The target is a PIN domain-containing protein from Alphaproteobacteria.

Target sequence: MRHLLLDTHAWAWSMTADIRLSATAIAAIEQAETVSISAISLFEIGQKVRFGKWPEMAPFLDQLIPLAKEQGGRLLEVSLETSLLAATLAWDHRDPFDRIIAATAITRGLQLISTDSGFAALAVMQKWPGLVW

Starting nanobody, numbered sequentially along the chain: EVQLVESGGGLVQAGGSLGLSCSASGLNKWANILGWYRQAPGKQREFVARITIAGIAEYADTVKGRFTISRDNAKNTVYLQMNSLKPEDTAVYYCSSYSPARGEYWGQGTLVTVSS

Backbone model:
């Protein structure tokens, strides 16, 4: 019954079997009806690799789309509505990638898998689908 | 349910090569690790190699440089190419699947015998 969105790090950790992806998060992902990944996560990984901030992901850049599909994930485009919502959310959080992720969760009705407790502040919003970690 | 079926075992002369394969079914492909372990007569089962869905491989020190693990995610198959085989490589080789949420699953094993 769960429909999940992975944040960028949760997805990267799933494909590399990184221990930072919690057992609770893995169990939720395995039980979910759908697991989605935002196109913005592709951009975030690529940009961070280019800037030298995520070198361990460099070998996988040209495989990101095939890997998401092989995992059975849904790759989601960033809609016009999502883009505008990300810009205007009444949330004191400055990271544009996280704002787009949060807006995607809201507009698509997806529970977010993330270790970043900053998303917990969105629970005051009626449309916030929830944070799982 | 996860099911793992190994194949490719047999008798080979020291210095030779042998390829093992493992067909997997029922896998969840999020954070799954596939691998190979082996158990020689009278010894504990020991780690040989493992590989993530992204292709990151780890090897036991005793096989580094001689063995190569690979996987084909589309076919749900993991492979172990064994080169420069030694008599001490003689063992039953087990395919494994691991996820922190589900634990570890094993195949029935395939016997590899390396004659001197």
């Amino acid at each position: 019954m769960r429909h999940l969105l992975l944040d960028t790090h949760a997805w990267a950790w799933s494909m590399t079997a990184d221990i930072r992806l919690s057992a609770t998060a893995i169990a939720a992902i395995e039980q979910a009806e759908t697991v989605s990944i935002s196109a913005i996560s592709l951009f975030e990984i690529g940009q961070k690799v280019r800037f030298g901030k995520w070198p361990e992901m460099a070998p996988f850049l040209d495989q990101l789309i095939p890997l998401a599909k092989e995992q059975g994930g849904r790759l989601l485009e960033v809609s016009l509505e999502t883009s505008l919502l990300a810009a205007t959310l009444a949330w004191d959080h400055r990271d544009p990638f996280d704002r787009i992720i949060a807006a995607t969760a809201i507009t698509r009705g997806l529970q977010l898998i993330s270790t970043d407790s900053g998303f917990a502040a969105l629970a005051v919003m009626q449309k916030w689908p929830g944070l799982v970690w | 349910e996860v099911q793992l079926v190994e194949s490719g075992g047999g008798l080979v002369q020291a210095g030779g090569s042998l390829g093992l394969s493992c067909s997997a079914s029922g896998l969840n492909k999020w954070a799954n690790i596939l691998g190979w372990y082996r158990q020689a007569p009278g010894k504990q089962r020991e780690f040989v190699a493992r590989i993530t869905i992204a292709g990151i491989a780890e090897y036991a020190d005793t096989v580094k440089g001689r063995f190569t693990i690979s996987r084909d995610n589309a076919k749900n198959t993991v492979y172990l190419q064994m080169n420069s085989l030694k008599p001490e490589d003689t063992a039953v080789y087990y395919c494994s699947s691991y996820s922190p949420a589900r634990g570890e699953y094993w195949g029935q094993g395939t016997l590899v015998t390396v004659s001197s």

All structures and binding changes described here came from computational prediction, not measurement.

## Trial 1: I53F

In the starting binder, I53 of CDR2 touched target M15. With I53F, predicted affinity was higher, and the variant became the current lead. The phenylalanine reached target L67, E70 and Q71, although binder W30 lost a hydrogen bond to the Q71 backbone. The larger ring probably covered helical surface that isoleucine could not reach.

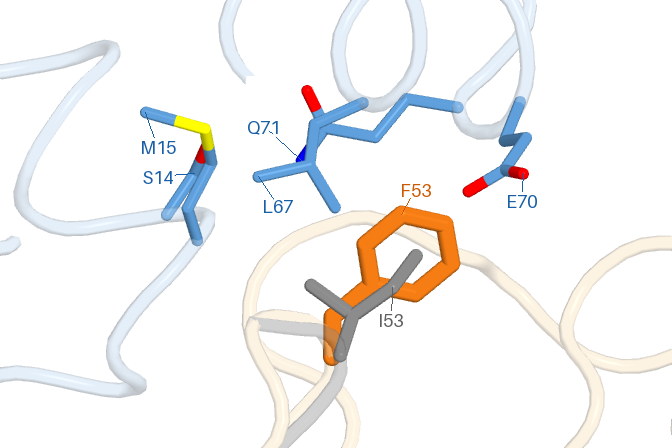
I53F beside target M15, L67, E70 and Q71, with the old side chain gray, the new one orange and target residues blue. In every panel, a dashed line is a polar contact in that particular model; the description keeps to bonds found in a majority of the models.

## Trial 2: W30Y+P100R

Binder W30, in CDR1, lay against target L6, I29, V35, Q71 and G73, while P100, in CDR3, touched I26. Predicted binding was improved, and both mutations were carried forward.

Y30 kept most of those contacts, added target S14 and hydrogen-bonded to the G73 backbone. R100 touched target I19 and I26 and hydrogen-bonded to the backbone of I19 and L21. Binder F53 also gained a backbone hydrogen bond with target M15. Either mutation, or both, could have helped.

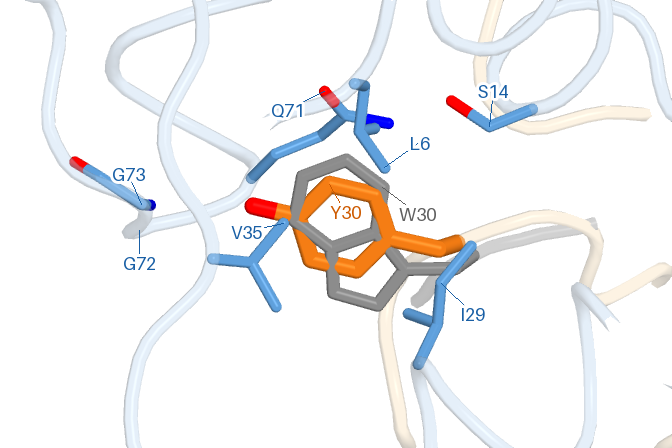
W30Y among target L6, S14, I29, V35, Q71 and G73.

## Trial 3: F53I+R100I

Binder F53 contacted target M15, L67, E70 and Q71, and R100 bonded to the loop at target I19 and L21. The predicted effect was strongly negative. No reliable complex emerged, so there were no new contacts to read. Isoleucine offers neither the ring's breadth nor arginine's hydrogen-bond donors, and both losses may have mattered.

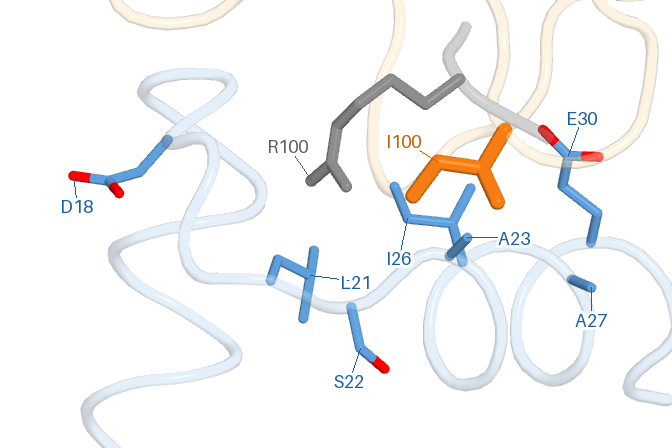
R100I laid onto the earlier design's pose, near target L21, S22, A23 and I26.

## Trial 4: Y30H+S99W

Binder Y30 occupied the largely hydrophobic patch around target L6, I29 and V35, while S99, in CDR3, hydrogen-bonded to target E30. Predicted affinity was much lower.

H30 lost target L6, S14 and the G73 bond, and W99 touched E30 without bonding to it. Binder N28 and K29 also lost interactions with target E30 and Q71, respectively. Histidine may have been too short for the patch, and tryptophan a poor partner for the carboxylate.

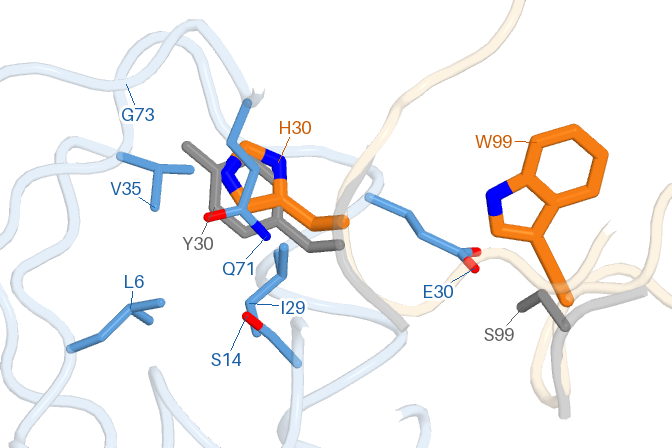
Y30H+S99W with target L6, I29, E30, V35 and Q71.

## Trial 5: F53A+R102S

Binder F53 spanned target M15 to Q71, and R102, in CDR3, formed a salt bridge with target E30. Predicted binding was reduced. A53 touched only M15, and S102 traded the salt bridge for a hydrogen bond. Binder T52 gained a bond to the target M15 backbone, but Y30 and A31 lost target S14, and framework N73 lost its bond to target E70. Less buried surface and the missing charge pair were both plausible causes.

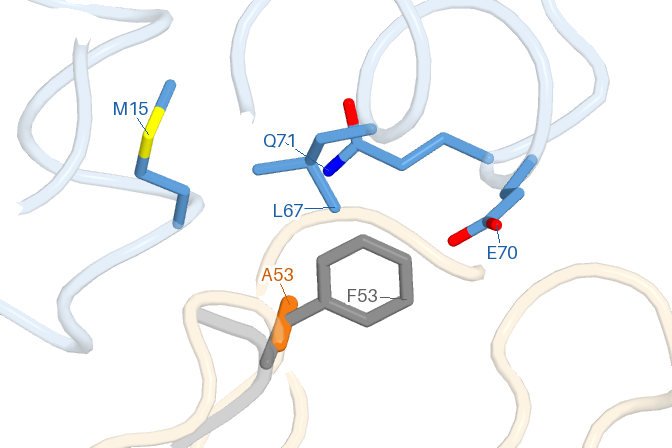
F53A beside target M15, L67, E70 and Q71.

## Trial 6: F53Y+S99F

The ring of binder F53 rested by target L67, E70 and Q71, and the S99 hydroxyl bonded to target E30. This pair had a large negative predicted effect.

Y53 kept the ring contacts and hydrogen-bonded to the backbone of E70 and Q71, but lost the backbone bond with M15. F99 only grazed E30, and binder N73 lost its E70 bond. As in trial 4, an aromatic residue at 99 was suspect, though neither trial isolated it.

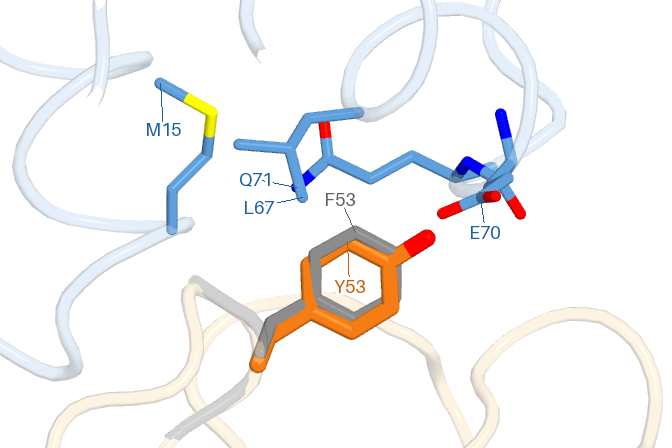
F53Y next to target M15, L67, E70 and Q71.

## Trial 7: F53T+A54Y

Binder F53 and A54 both made backbone hydrogen bonds with target M15, and A54 also touched M15 and F60. Predicted affinity was far lower, and the binder could not be placed with confidence. Threonine may have left the ring's site underfilled, while tyrosine may have crowded a close backbone approach.

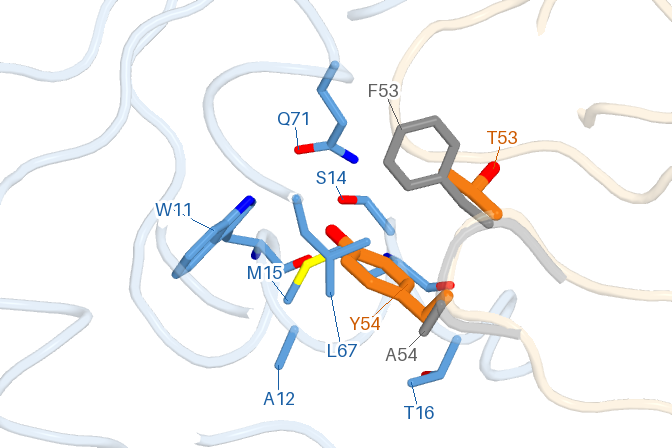
F53T+A54Y laid onto the earlier design's pose, near target W11, M15, T16, L67 and Q71.

## Trial 8: F53W

Binder F53 covered target M15, L67, E70 and Q71. With tryptophan there, predicted binding was essentially unchanged, and the current lead kept phenylalanine. W53 preserved those contacts and added a hydrogen bond to the L67 backbone, while binder K29 and N73 lost bonds to target E70. The site apparently accepted a larger ring, with gains and losses roughly cancelling.

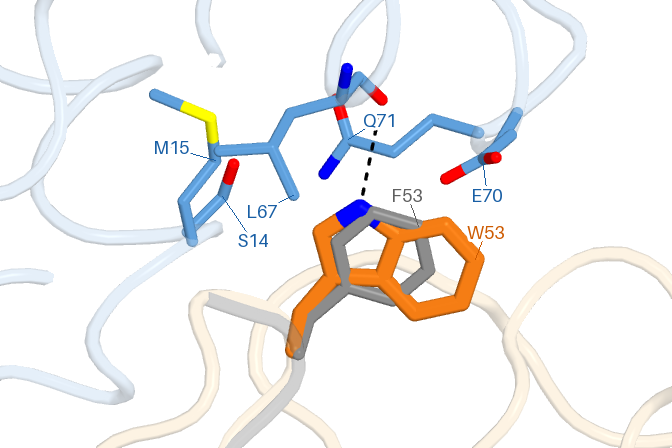
F53W against target M15, L67, E70 and Q71.

## Trial 9: R100W

Binder R100 touched target I19 and I26 and bonded to the backbone of I19 and L21. This mutation alone left predicted binding greatly reduced, with no trustworthy docked arrangement. A rigid, bulky indole probably could not fit where the flexible arginine lay, or replace its hydrogen bonds.

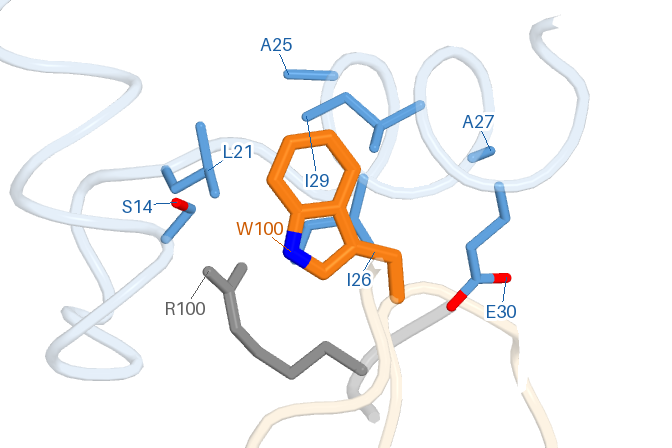
R100W laid onto the earlier design's pose, near target L21, I26, A27 and E30.

## Trial 10: N28S+Y30W

In CDR1, N28 touched target E30, while Y30 lay by target L6, I29 and V35 and bonded to G73. The predicted effect was about neutral, and neither mutation was kept. S28 hydrogen-bonded to E30; W30 retained the hydrophobic contacts but lost S14 and the G73 bond. Either large ring seemed workable at 30, although serine may have masked a cost.

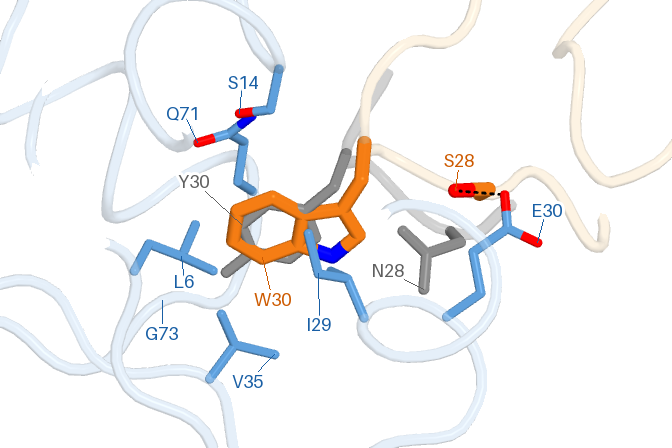
N28S+Y30W with target L6, I29, E30, V35 and G73.

## Trial 11: I56F

Binder I56, in CDR2, sat against target T16 and F60. Predicted affinity was lower with phenylalanine. F56 lost T16 and scarcely reached F60, suggesting that a flat ring fitted this spot less well than a branched aliphatic chain.

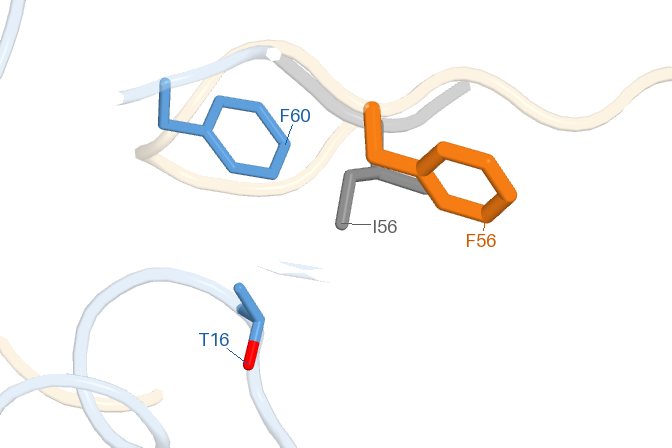
I56F near target T16 and F60.

## Trial 12: S99N

Binder S99 hydrogen-bonded to target E30. The predicted effect of asparagine was positive, and this variant became the current lead. N99 kept the E30 bond and also touched target I26. Its slightly longer side chain probably added packing while still supplying a donor to the carboxylate.

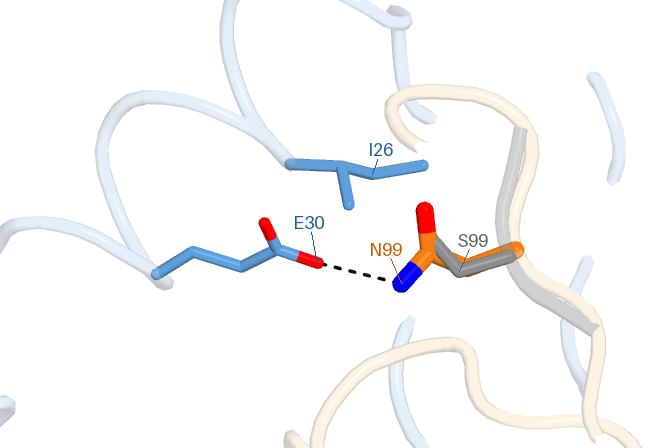
S99N beside target I26 and E30.

## Trial 13: N32Q+I56L

Binder N32, in CDR1, only brushed target A17, while I56 contacted target T16 and F60. Predicted binding stayed about the same, so the current lead was retained. Q32 made only marginal contact with target S14 and A17, and L56 kept both of isoleucine's partners. These conservative mutations seemingly left the interface much as it was.

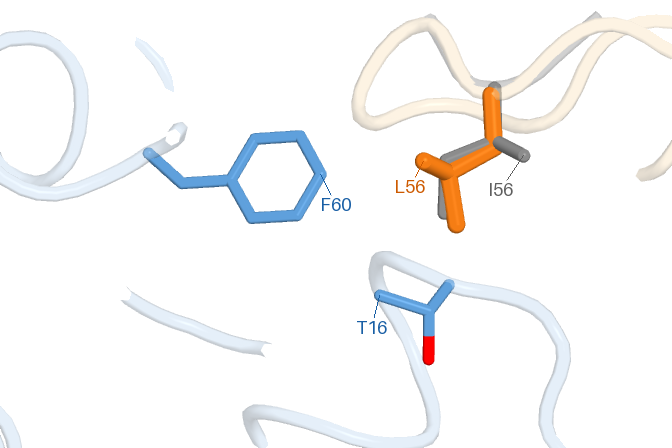
I56L beside target T16 and F60.

## Trial 14: F53E+R102D

Binder F53 touched target M15, L67, E70 and Q71, and R102 paired with target E30. Predicted affinity was drastically lower, and the model found no convincing complex. Each mutation would put a negative charge near a target glutamate, so repulsion was a likely contributor, along with the lost ring and salt bridge.

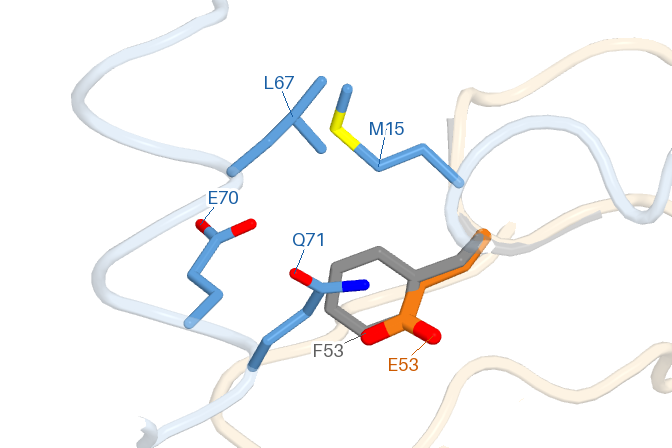
F53E laid onto the earlier design's pose, near target M15, L67, E70 and Q71.

## Trial 15: A31F+A54Y

Binder A31, in CDR1, touched target I26 and shared a backbone hydrogen bond with S14. Binder A54 made a similar bond with target M15 and touched F60. Predicted binding was severely reduced, and the binder's placement was uncertain. Large rings probably obstructed these close approaches. A54Y also appeared in trial 7, but was never tested alone.

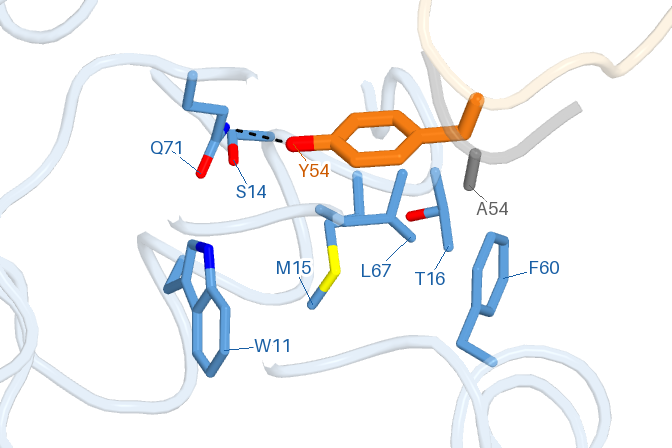
A54Y among target W11, S14, M15, T16 and F60.

## The final design

The best design came from trial 12 and carried W30Y+I53F+S99N+P100R. Its predicted affinity was much higher than that of the starting nanobody, and its interface was modelled with confidence.

Final sequence: EVQLVESGGGLVQAGGSLGLSCSASGLNKYANILGWYRQAPGKQREFVARITFAGIAEYADTVKGRFTISRDNAKNTVYLQMNSLKPEDTAVYYCSSYNRARGEYWGQGTLVTVSS

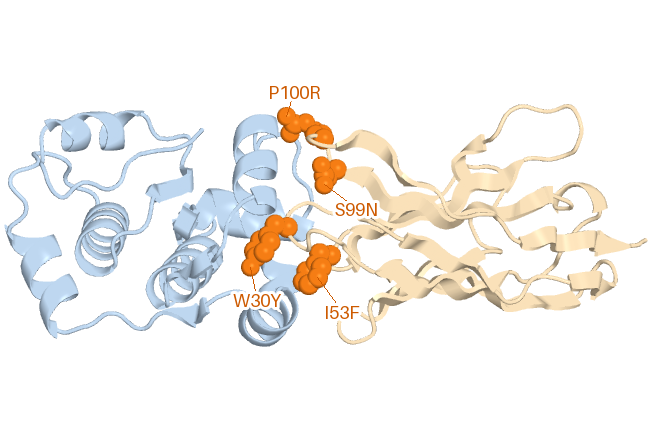
The whole final complex, with the target pale blue, the binder pale orange and side chains that differ from the start as orange spheres.

## What the target wants

The predictions favored large aromatic side chains at two binder positions: tyrosine, or perhaps tryptophan, at 30 against target L6, I29 and V35, and phenylalanine or tryptophan at 53 against M15, L67, E70 and Q71. Binder 56 suited isoleucine or leucine beside target T16 and F60. Alanines at binder 31 and 54 appeared to let the backbone bond closely with target S14 and M15.

In CDR3, the favored design used asparagine at 99 and arginine at 102 to engage target E30, and arginine at 100 to reach the backbone of target I19 and L21.

The clearest things to avoid were tryptophan at binder 100 and phenylalanine at 56, each tested alone. Paired mutations also cautioned, less decisively, against rings at 31, 54 or 99, smaller residues at 30 or 53, and acidic side chains facing target E30 or E70.